Researcher: What surface of the target does this binder cover, and what are the molecules like? I have their sequences.

The target, an ASCH domain-containing protein from Bacillota: MKKTEHNSVGIMWKNYLETIGESISNTKKEYVSWHFEITEGAANKLAKLVLEGKKKATASSLWVYEYEGEPIPNEGDYSIITDWDGVAVCIIQTKRVEIIPFNLITGEHARKEGEGDLSLEYWRKVHEEFFTEECNTIDKEFTEGMPVIFEEFEVVYI

The starting nanobody, numbered sequentially along its chain: QVQLVESGGGLVQAGGSLRLSCAASGFTVSRSAMAWFRRAPGKEREFVAYIYPTGNRTEYTDSVKGRFTISRDHAKNTVSLQMNSLRPEDTAVYYCAKGFLAFGGRYSYWGQGTRVTVSA

In silico complex, binder last:
Amino acid sequence: MKKTEHNSVGIMWKNYLETIGESISNTKKEYVSWHFEITEGAANKLAKLVLEGKKKATASSLWVYEYEGEPIPNEGDYSIITDWDGVAVCIIQTKRVEIIPFNLITGEHARKEGEGDLSLEYWRKVHEEFFTEECNTIDKEFTEGMPVIFEEFEVVYI
Amino acid sequence: QVQLVESGGGLVQAGGSLRLSCAASGFTVSRSAMAWFRRAPGKEREFVAYIYPTGNRTEYTDSVKGRFTISRDHAKNTVSLQMNSLRPEDTAVYYCAKGFLAFGGRYSYWGQGTRVTVSA
Repeated sequence: MKKTEHNSVGIMWKNYLETIGESISNTKKEYVSWHFEITEGAANKLAKLVLEGKKKATASSLWVYEYEGEPIPNEGDYSIITDWDGVAVCIIQTKRVEIIPFNLITGEHARKEGEGDLSLEYWRKVHEEFFTEECNTIDKEFTEGMPVIFEEFEVVYI
Repeated sequence: QVQLVESGGGLVQAGGSLRLSCAASGFTVSRSAMAWFRRAPGKEREFVAYIYPTGNRTEYTDSVKGRFTISRDHAKNTVSLQMNSLRPEDTAVYYCAKGFLAFGGRYSYWGQGTRVTVSA
């Protein structure tokens, strides 16, 4: 049974729905809440990049979704991005989802993710390190052909 | 399949210590992000402690730093929360949670909770 999220998340969702003429009682829209990364510094830094319009995408492993038994992101999905403490920061809506082999990620993808110096070289270094550790956790081995879920999103409420 | 069962809650005087345990089944705690949360009477659930999927790196909410320690035991497949120098403000139901590997703050599985009461 999932536990109650930080109160600010529900408040932000209600306020967003009001801006589009909906209410908690009549909406068919759903959301999930989460923060980026697994450290306080990274979580808060990446949330700030989203607010600043610099981070417009996120990359994850299809293998992790399969390992966890979680559905992959779909176009139109809403997420409420939180800081490390679970305090609501903004609402994003997924606009495009691509499943791309790691070695076929482009400089355009790296720029949209908005991290570091925005280069493909930086993107590959950081994500190879991250995915290598993640793969070890799920009894997989990093490969250049591993399937990356590249999710593009827009901020729809602050 | 995935199940988390907390134990070790109880009544303790302020300044005392208590050790909570979370028994996991259906997955291996040594390869999972694990966390403790708590809910005080009349308040929202709040984060307490987190241990990374691999290694022993940990994170804590400020109010418990230096007093609480999260750890795991591979042989028993458990996660523990050692709580020292307890204060009445630590009174809550404590929950163990399994995190999603790719993103933080997303916890797919939760225990039922164990009650901790700290008397003045």

Modeller: The surface spans helices, strands and loops, mixing acidic side chains with aromatic and aliphatic ones. Every structure and outcome here is computed, with nothing measured in a lab. The starting design has no reliable predicted pose.

Researcher: Does the pair G55N and G104P strengthen or weaken the complex?

Modeller: It strengthens it, by prediction, and becomes the running best. In CDR2, Asn55 hydrogen-bonds to the target's Glu133, while Pro104 in CDR3 rests against target Glu37 and Ile38. Losing two flexible glycines may steady the loops, but neither replacement can be credited alone.

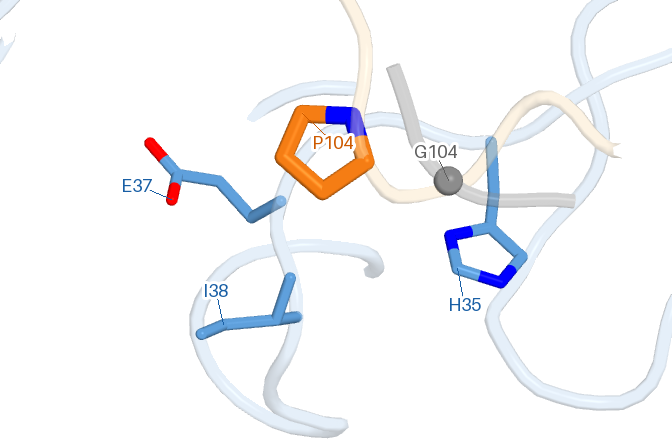
G104P beside target His35, Glu37 and Ile38, with the old residue gray, the new one orange and the target's residues blue. Here and below, any dashes link polar atoms that lie close in one sampled model; the discussion ignores those that don't recur across predictions.

Researcher: Will R31L, E59D and G105A let the binder engage more strongly?

Modeller: No, far less strongly, the prediction says, and no dependable pose remains. Arg31 in CDR1 touches target Tyr67, hydrogen-bonds to the Thr137 backbone and forms a salt bridge with Asp139. Leucine's side chain can make neither polar contact. The binder's Glu59 and Gly105 only graze the target, though their replacements may contribute.

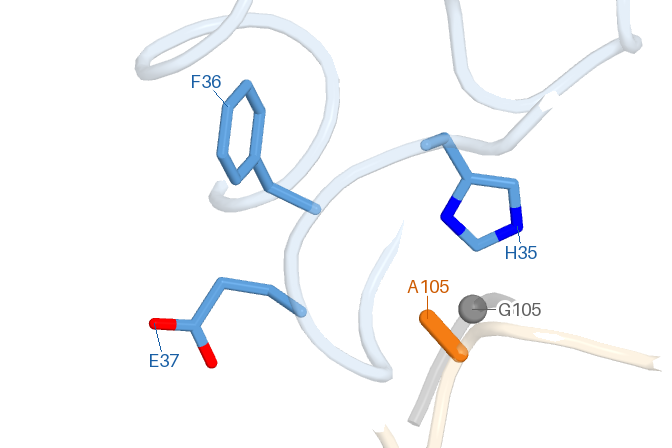
G105A laid onto the earlier design's pose, near target His35, Phe36 and Glu37.

Researcher: Is binding worse or better with R31N and L101R?

Modeller: Worse, as modelled. Leu101 only brushes the target, whereas Arg101 meets its Val64 and forms a salt bridge with Glu68. But Asn31 keeps only the contact with target Tyr67, and the binder's Pro53 comes off target Thr137. Those losses may outweigh the new bridge.

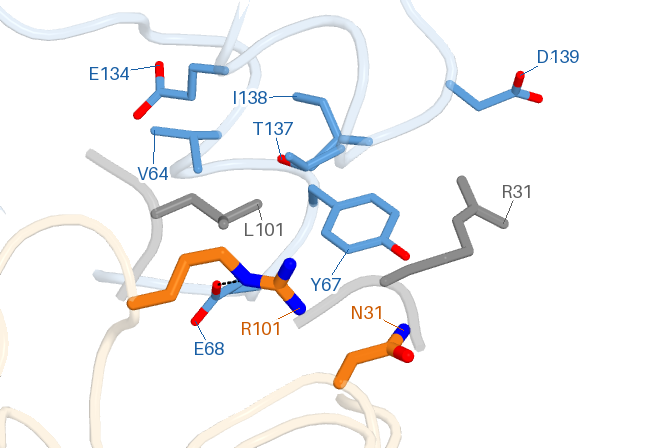
L101R and R31N among target Val64, Tyr67, Glu68, Thr137 and Asp139.

Researcher: Do F100V, F103H and G105L improve binding?

Modeller: No, predicted binding is far worse, with no trustworthy placement. In the running best, Phe100 lies against target Glu68 and Glu70, and Phe103 against target Trp34 and Thr58. Altering both rings could remove support, and leucine could crowd the glycine's place.

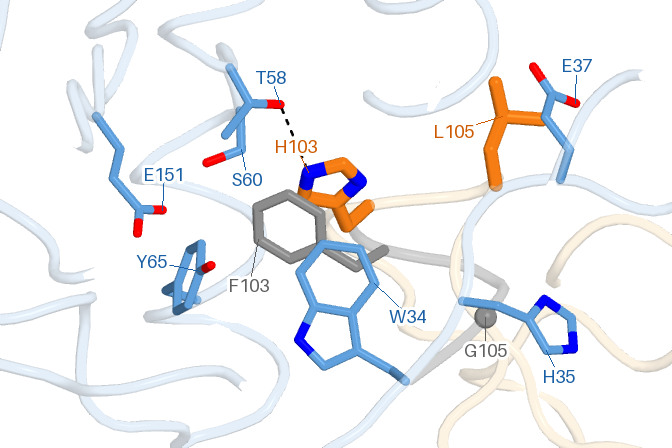
F103H and G105L with target Trp34, His35, Glu37 and Thr58.

Researcher: Do G105T and R106N improve complementarity at the interface?

Modeller: No, computed binding worsens greatly and the pose becomes uncertain. The binder's Gly105 skims target Trp34, His35 and Glu37, and its Arg106 leans on that tryptophan. A branched threonine may not fit, and asparagine may be too short to reach.

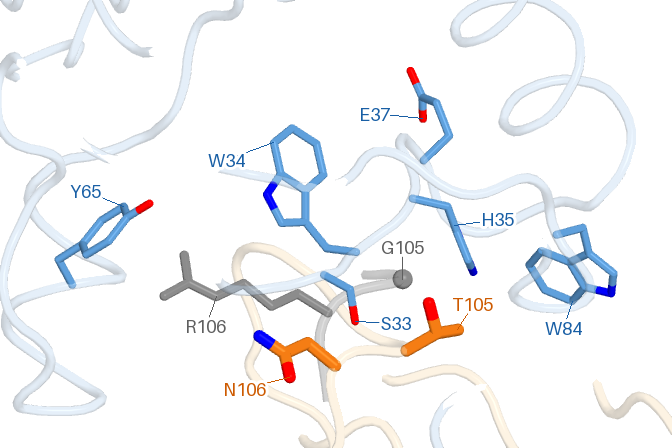
G105T and R106N near target Trp34, His35 and Glu37.

Researcher: Do T54I, F100L and P104G strengthen or weaken the complex?

Modeller: They weaken it sharply in the prediction, leaving no settled pose. The variant removes the Thr54 hydroxyl, at a position that hydrogen-bonds to target Thr137, along with the Phe100 ring and the proline against target Glu37 and Ile38. Their separate costs are unknown.

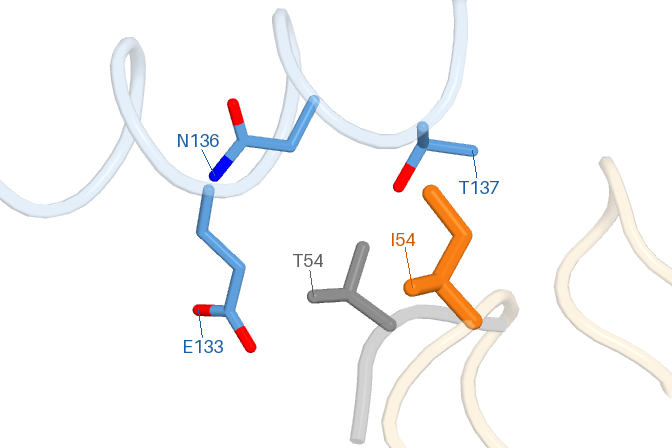
T54I laid onto the earlier design's pose, beside target Glu133, Asn136 and Thr137.

Researcher: Will P104I alone let the binder engage more strongly?

Modeller: No, it is expected to engage less strongly. Ile104 keeps the contacts with target Glu37 and Ile38, and adds packing and a backbone hydrogen bond with His35. The contacts don't explain the decline; perhaps proline's rigid backbone helps shape CDR3.

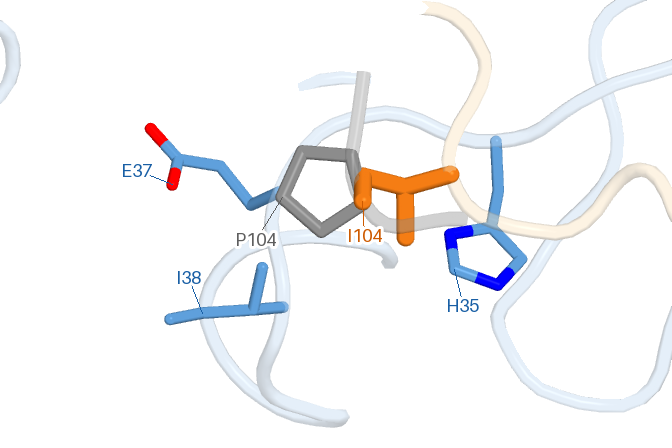
P104I with target His35, Glu37 and Ile38.

Researcher: Is binding worse or better with R57I?

Modeller: Better, by prediction, so this is the new running best. Both side chains at this CDR2 position touch target Ile38, and isoleucine may suit that nonpolar neighbour better. Elsewhere, the binder's Glu59 gains contact with target Thr39 and a hydrogen bond to the Glu40 backbone, and its Arg31 settles against target Thr137.

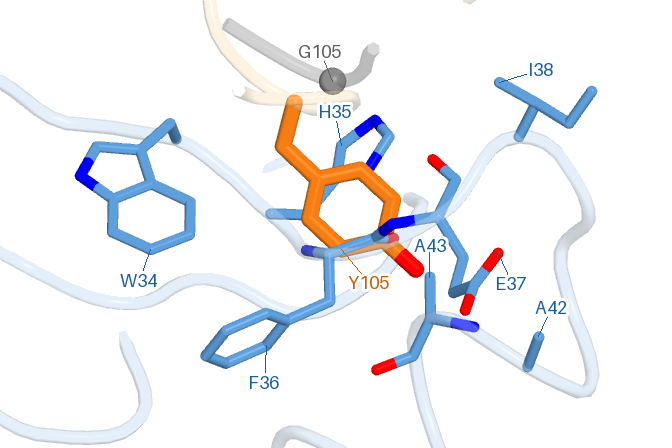
G105Y laid onto the earlier design's pose, near target Trp34, His35 and Glu37.

Researcher: That skips a variant that comes just before R57I, made while the running best still has Arg57. Do R31A and G105Y improve binding?

Modeller: No, they make modelled binding far worse, with no credible pose. Alanine cannot reproduce Arg31's bonds to target Thr137 and Asp139, and tyrosine adds bulk where Gly105 skims the surface. That variant is dropped, and R57I, which follows it, is carried forward.

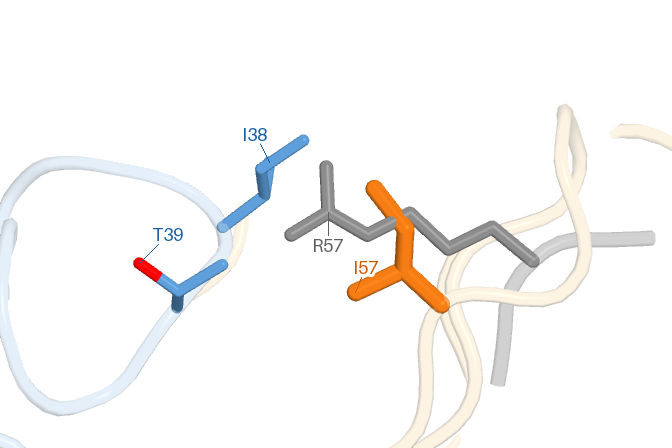
R57I beside target Ile38 and Thr39.

Researcher: Do I57R, F103N and S108D improve complementarity?

Modeller: Yes, predicted binding improves, and all three enter the running best. The restored Arg57 now forms a salt bridge with target Glu133. Asn103 keeps contact with target Trp34 but gives up Thr58 and Ser60, and Asp108 just reaches target Met1. Elsewhere, the Ala102 backbone gains a hydrogen bond to target Glu68, while Arg31 loses its bridge to target Asp139. The gain belongs to the combination, so it doesn't show that arginine beats isoleucine.

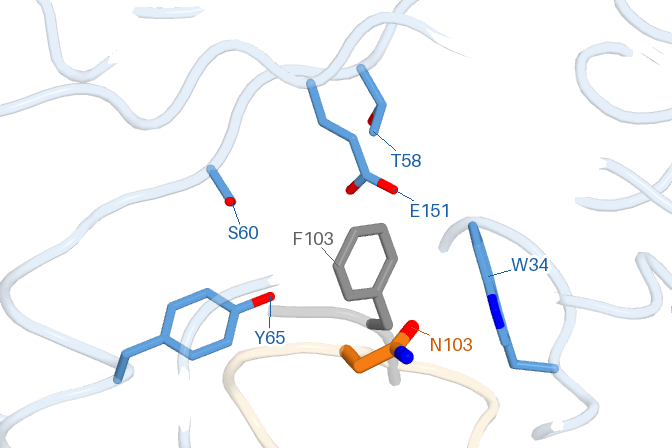
F103N among target Trp34, Thr58, Ser60 and Tyr65.

Researcher: Does R106K strengthen or weaken the complex?

Modeller: It weakens the modelled complex. Lysine keeps both the positive charge and the contact with target Val32, so the contacts offer no clear reason.

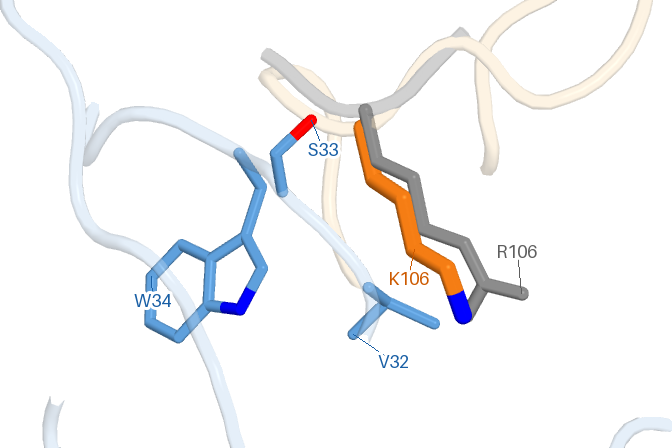
R106K beside target Val32, Ser33 and Trp34.

Researcher: Will R106Y let the binder engage more strongly?

Modeller: No, about as strongly in the prediction, so arginine stays. Tyrosine covers target Val32 and adds Trp34, but the binder's Trp110 loses a hydrogen bond to target Thr4, and its Asp108 nears the like-charged target Glu70. Given the lysine result, a long, flat-ended side chain may matter more here than charge.

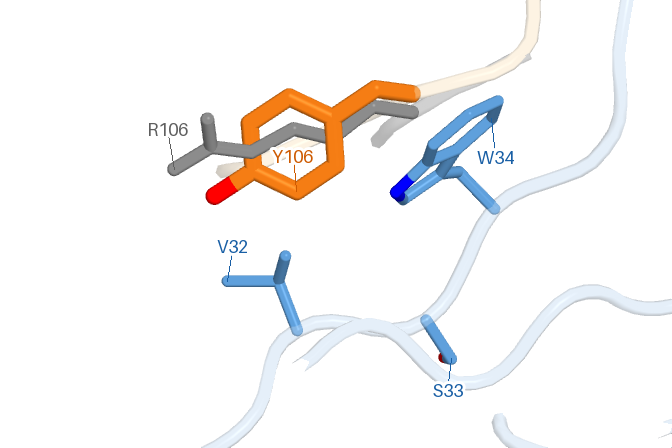
R106Y beside target Val32, Ser33 and Trp34.

Researcher: Is binding worse or better with N103K?

Modeller: Neither; computed binding is about unchanged, and asparagine stays. Lysine retains contact with target Trp34, reaches Val32 and hydrogen-bonds to Tyr65. The cost of confining a flexible, charged side chain may offset those additions.

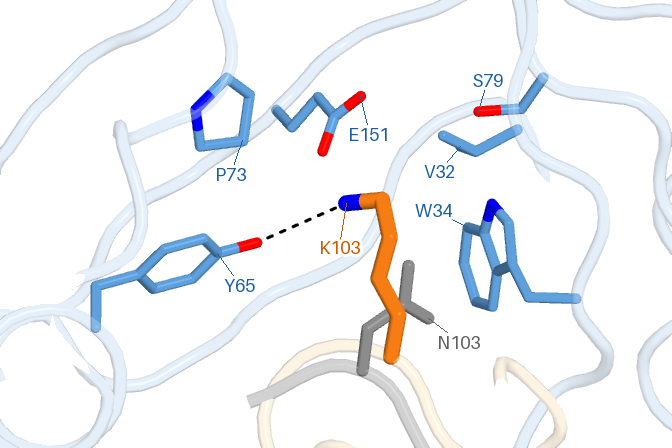
N103K among target Val32, Trp34 and Tyr65.

Researcher: Does T54V improve binding?

Modeller: No, it's predicted to be roughly neutral and isn't kept. Valine, similar in shape to threonine, loses the hydrogen bond to the target's Thr137 backbone but touches both Thr137 and Ile138. Added nonpolar contact may compensate.

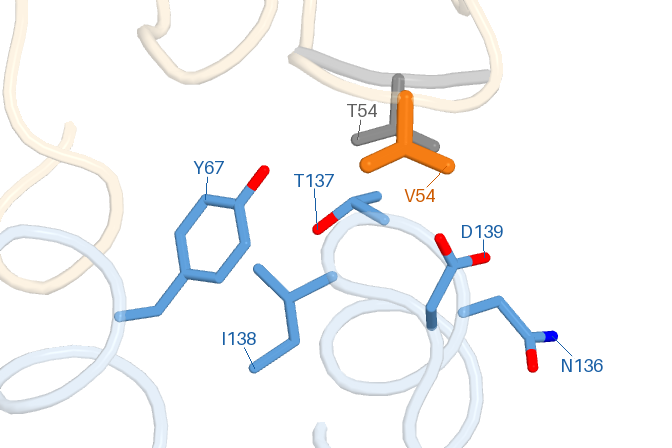
T54V near target Asn136, Thr137 and Ile138.

Researcher: Does Y50V improve complementarity?

Modeller: No, modelled binding worsens. Tyr50 in CDR2 sits against target Ile38, while valine makes no lasting contact, probably because it is too short.

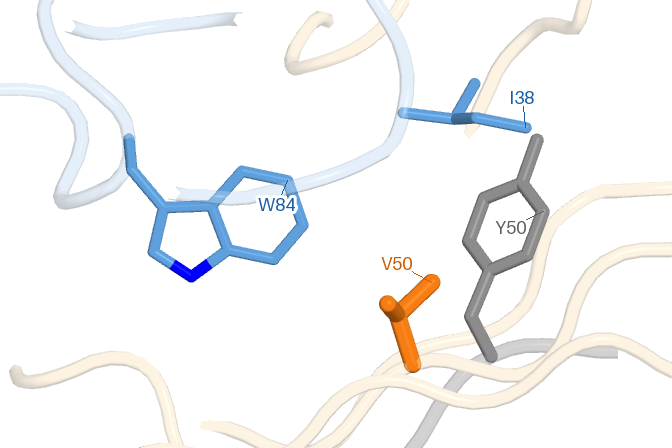
Y50V with target Ile38 and Trp84.

Researcher: Does A102P strengthen or weaken the complex?

Modeller: It strengthens it, by prediction, and is kept. Ala102 touches target Tyr65 and makes a backbone hydrogen bond to Glu68. Proline gives up that bond but nestles against target Val64, Tyr65 and Glu68. The binder's Lys98 gains a salt bridge to target Glu68 and its Arg31 a backbone hydrogen bond to target Tyr67, though Leu101 leaves target Val64. The ring plausibly fills space while stiffening CDR3.

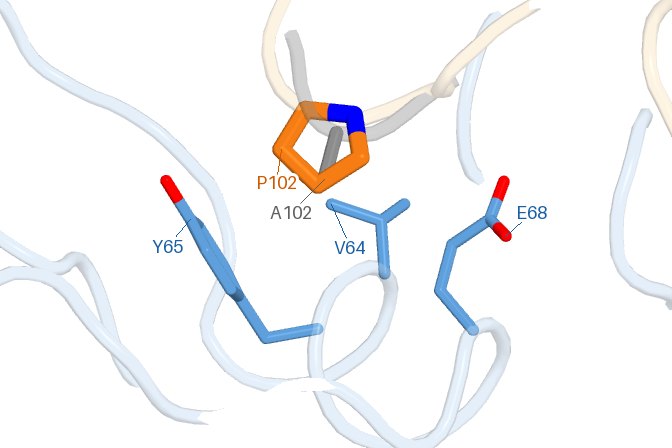
A102P beside target Val64, Tyr65 and Glu68.

Researcher: Which design is best overall?

Modeller: That one, carrying G55N, A102P, F103N, G104P and S108D. It has a confidently modelled interface and is predicted to bind far better than the start.

Its sequence: QVQLVESGGGLVQAGGSLRLSCAASGFTVSRSAMAWFRRAPGKEREFVAYIYPTNNRTEYTDSVKGRFTISRDHAKNTVSLQMNSLRPEDTAVYYCAKGFLPNPGRYDYWGQGTRVTVSA

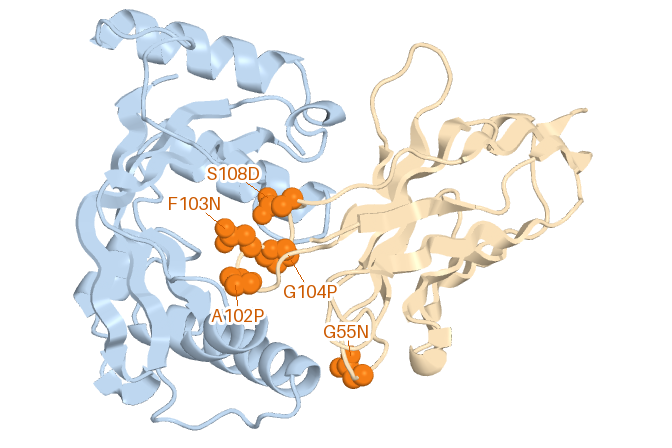
The whole final complex, with the target pale blue, the binder pale orange and side chains that differ from the start as orange spheres.

Researcher: So what does this target want from a binder?

Modeller: The predictions favor a CDR3 that lays Phe100, Leu101 and Pro102 over the target's Val64 to Glu70 stretch, with Lys98 pairing with target Glu68. They prefer proline at binder positions 102 and 104, accept asparagine or lysine at 103 against target Trp34, and accept arginine or tyrosine at 106 against target Val32. In CDR2, they favor a large side chain like Tyr50 reaching target Ile38, and threonine or valine at 54 against target Thr137. Position 57 can offer isoleucine to target Ile38 or, in the final combination, arginine to target Glu133.

They disfavor valine at binder position 50, isoleucine at 104 and lysine at 106. Keeping the binder's Gly105, Phe100 and Arg31, which meets target Tyr67, also looks prudent: every variant replacing one is predicted to bind worse, although none changes it alone.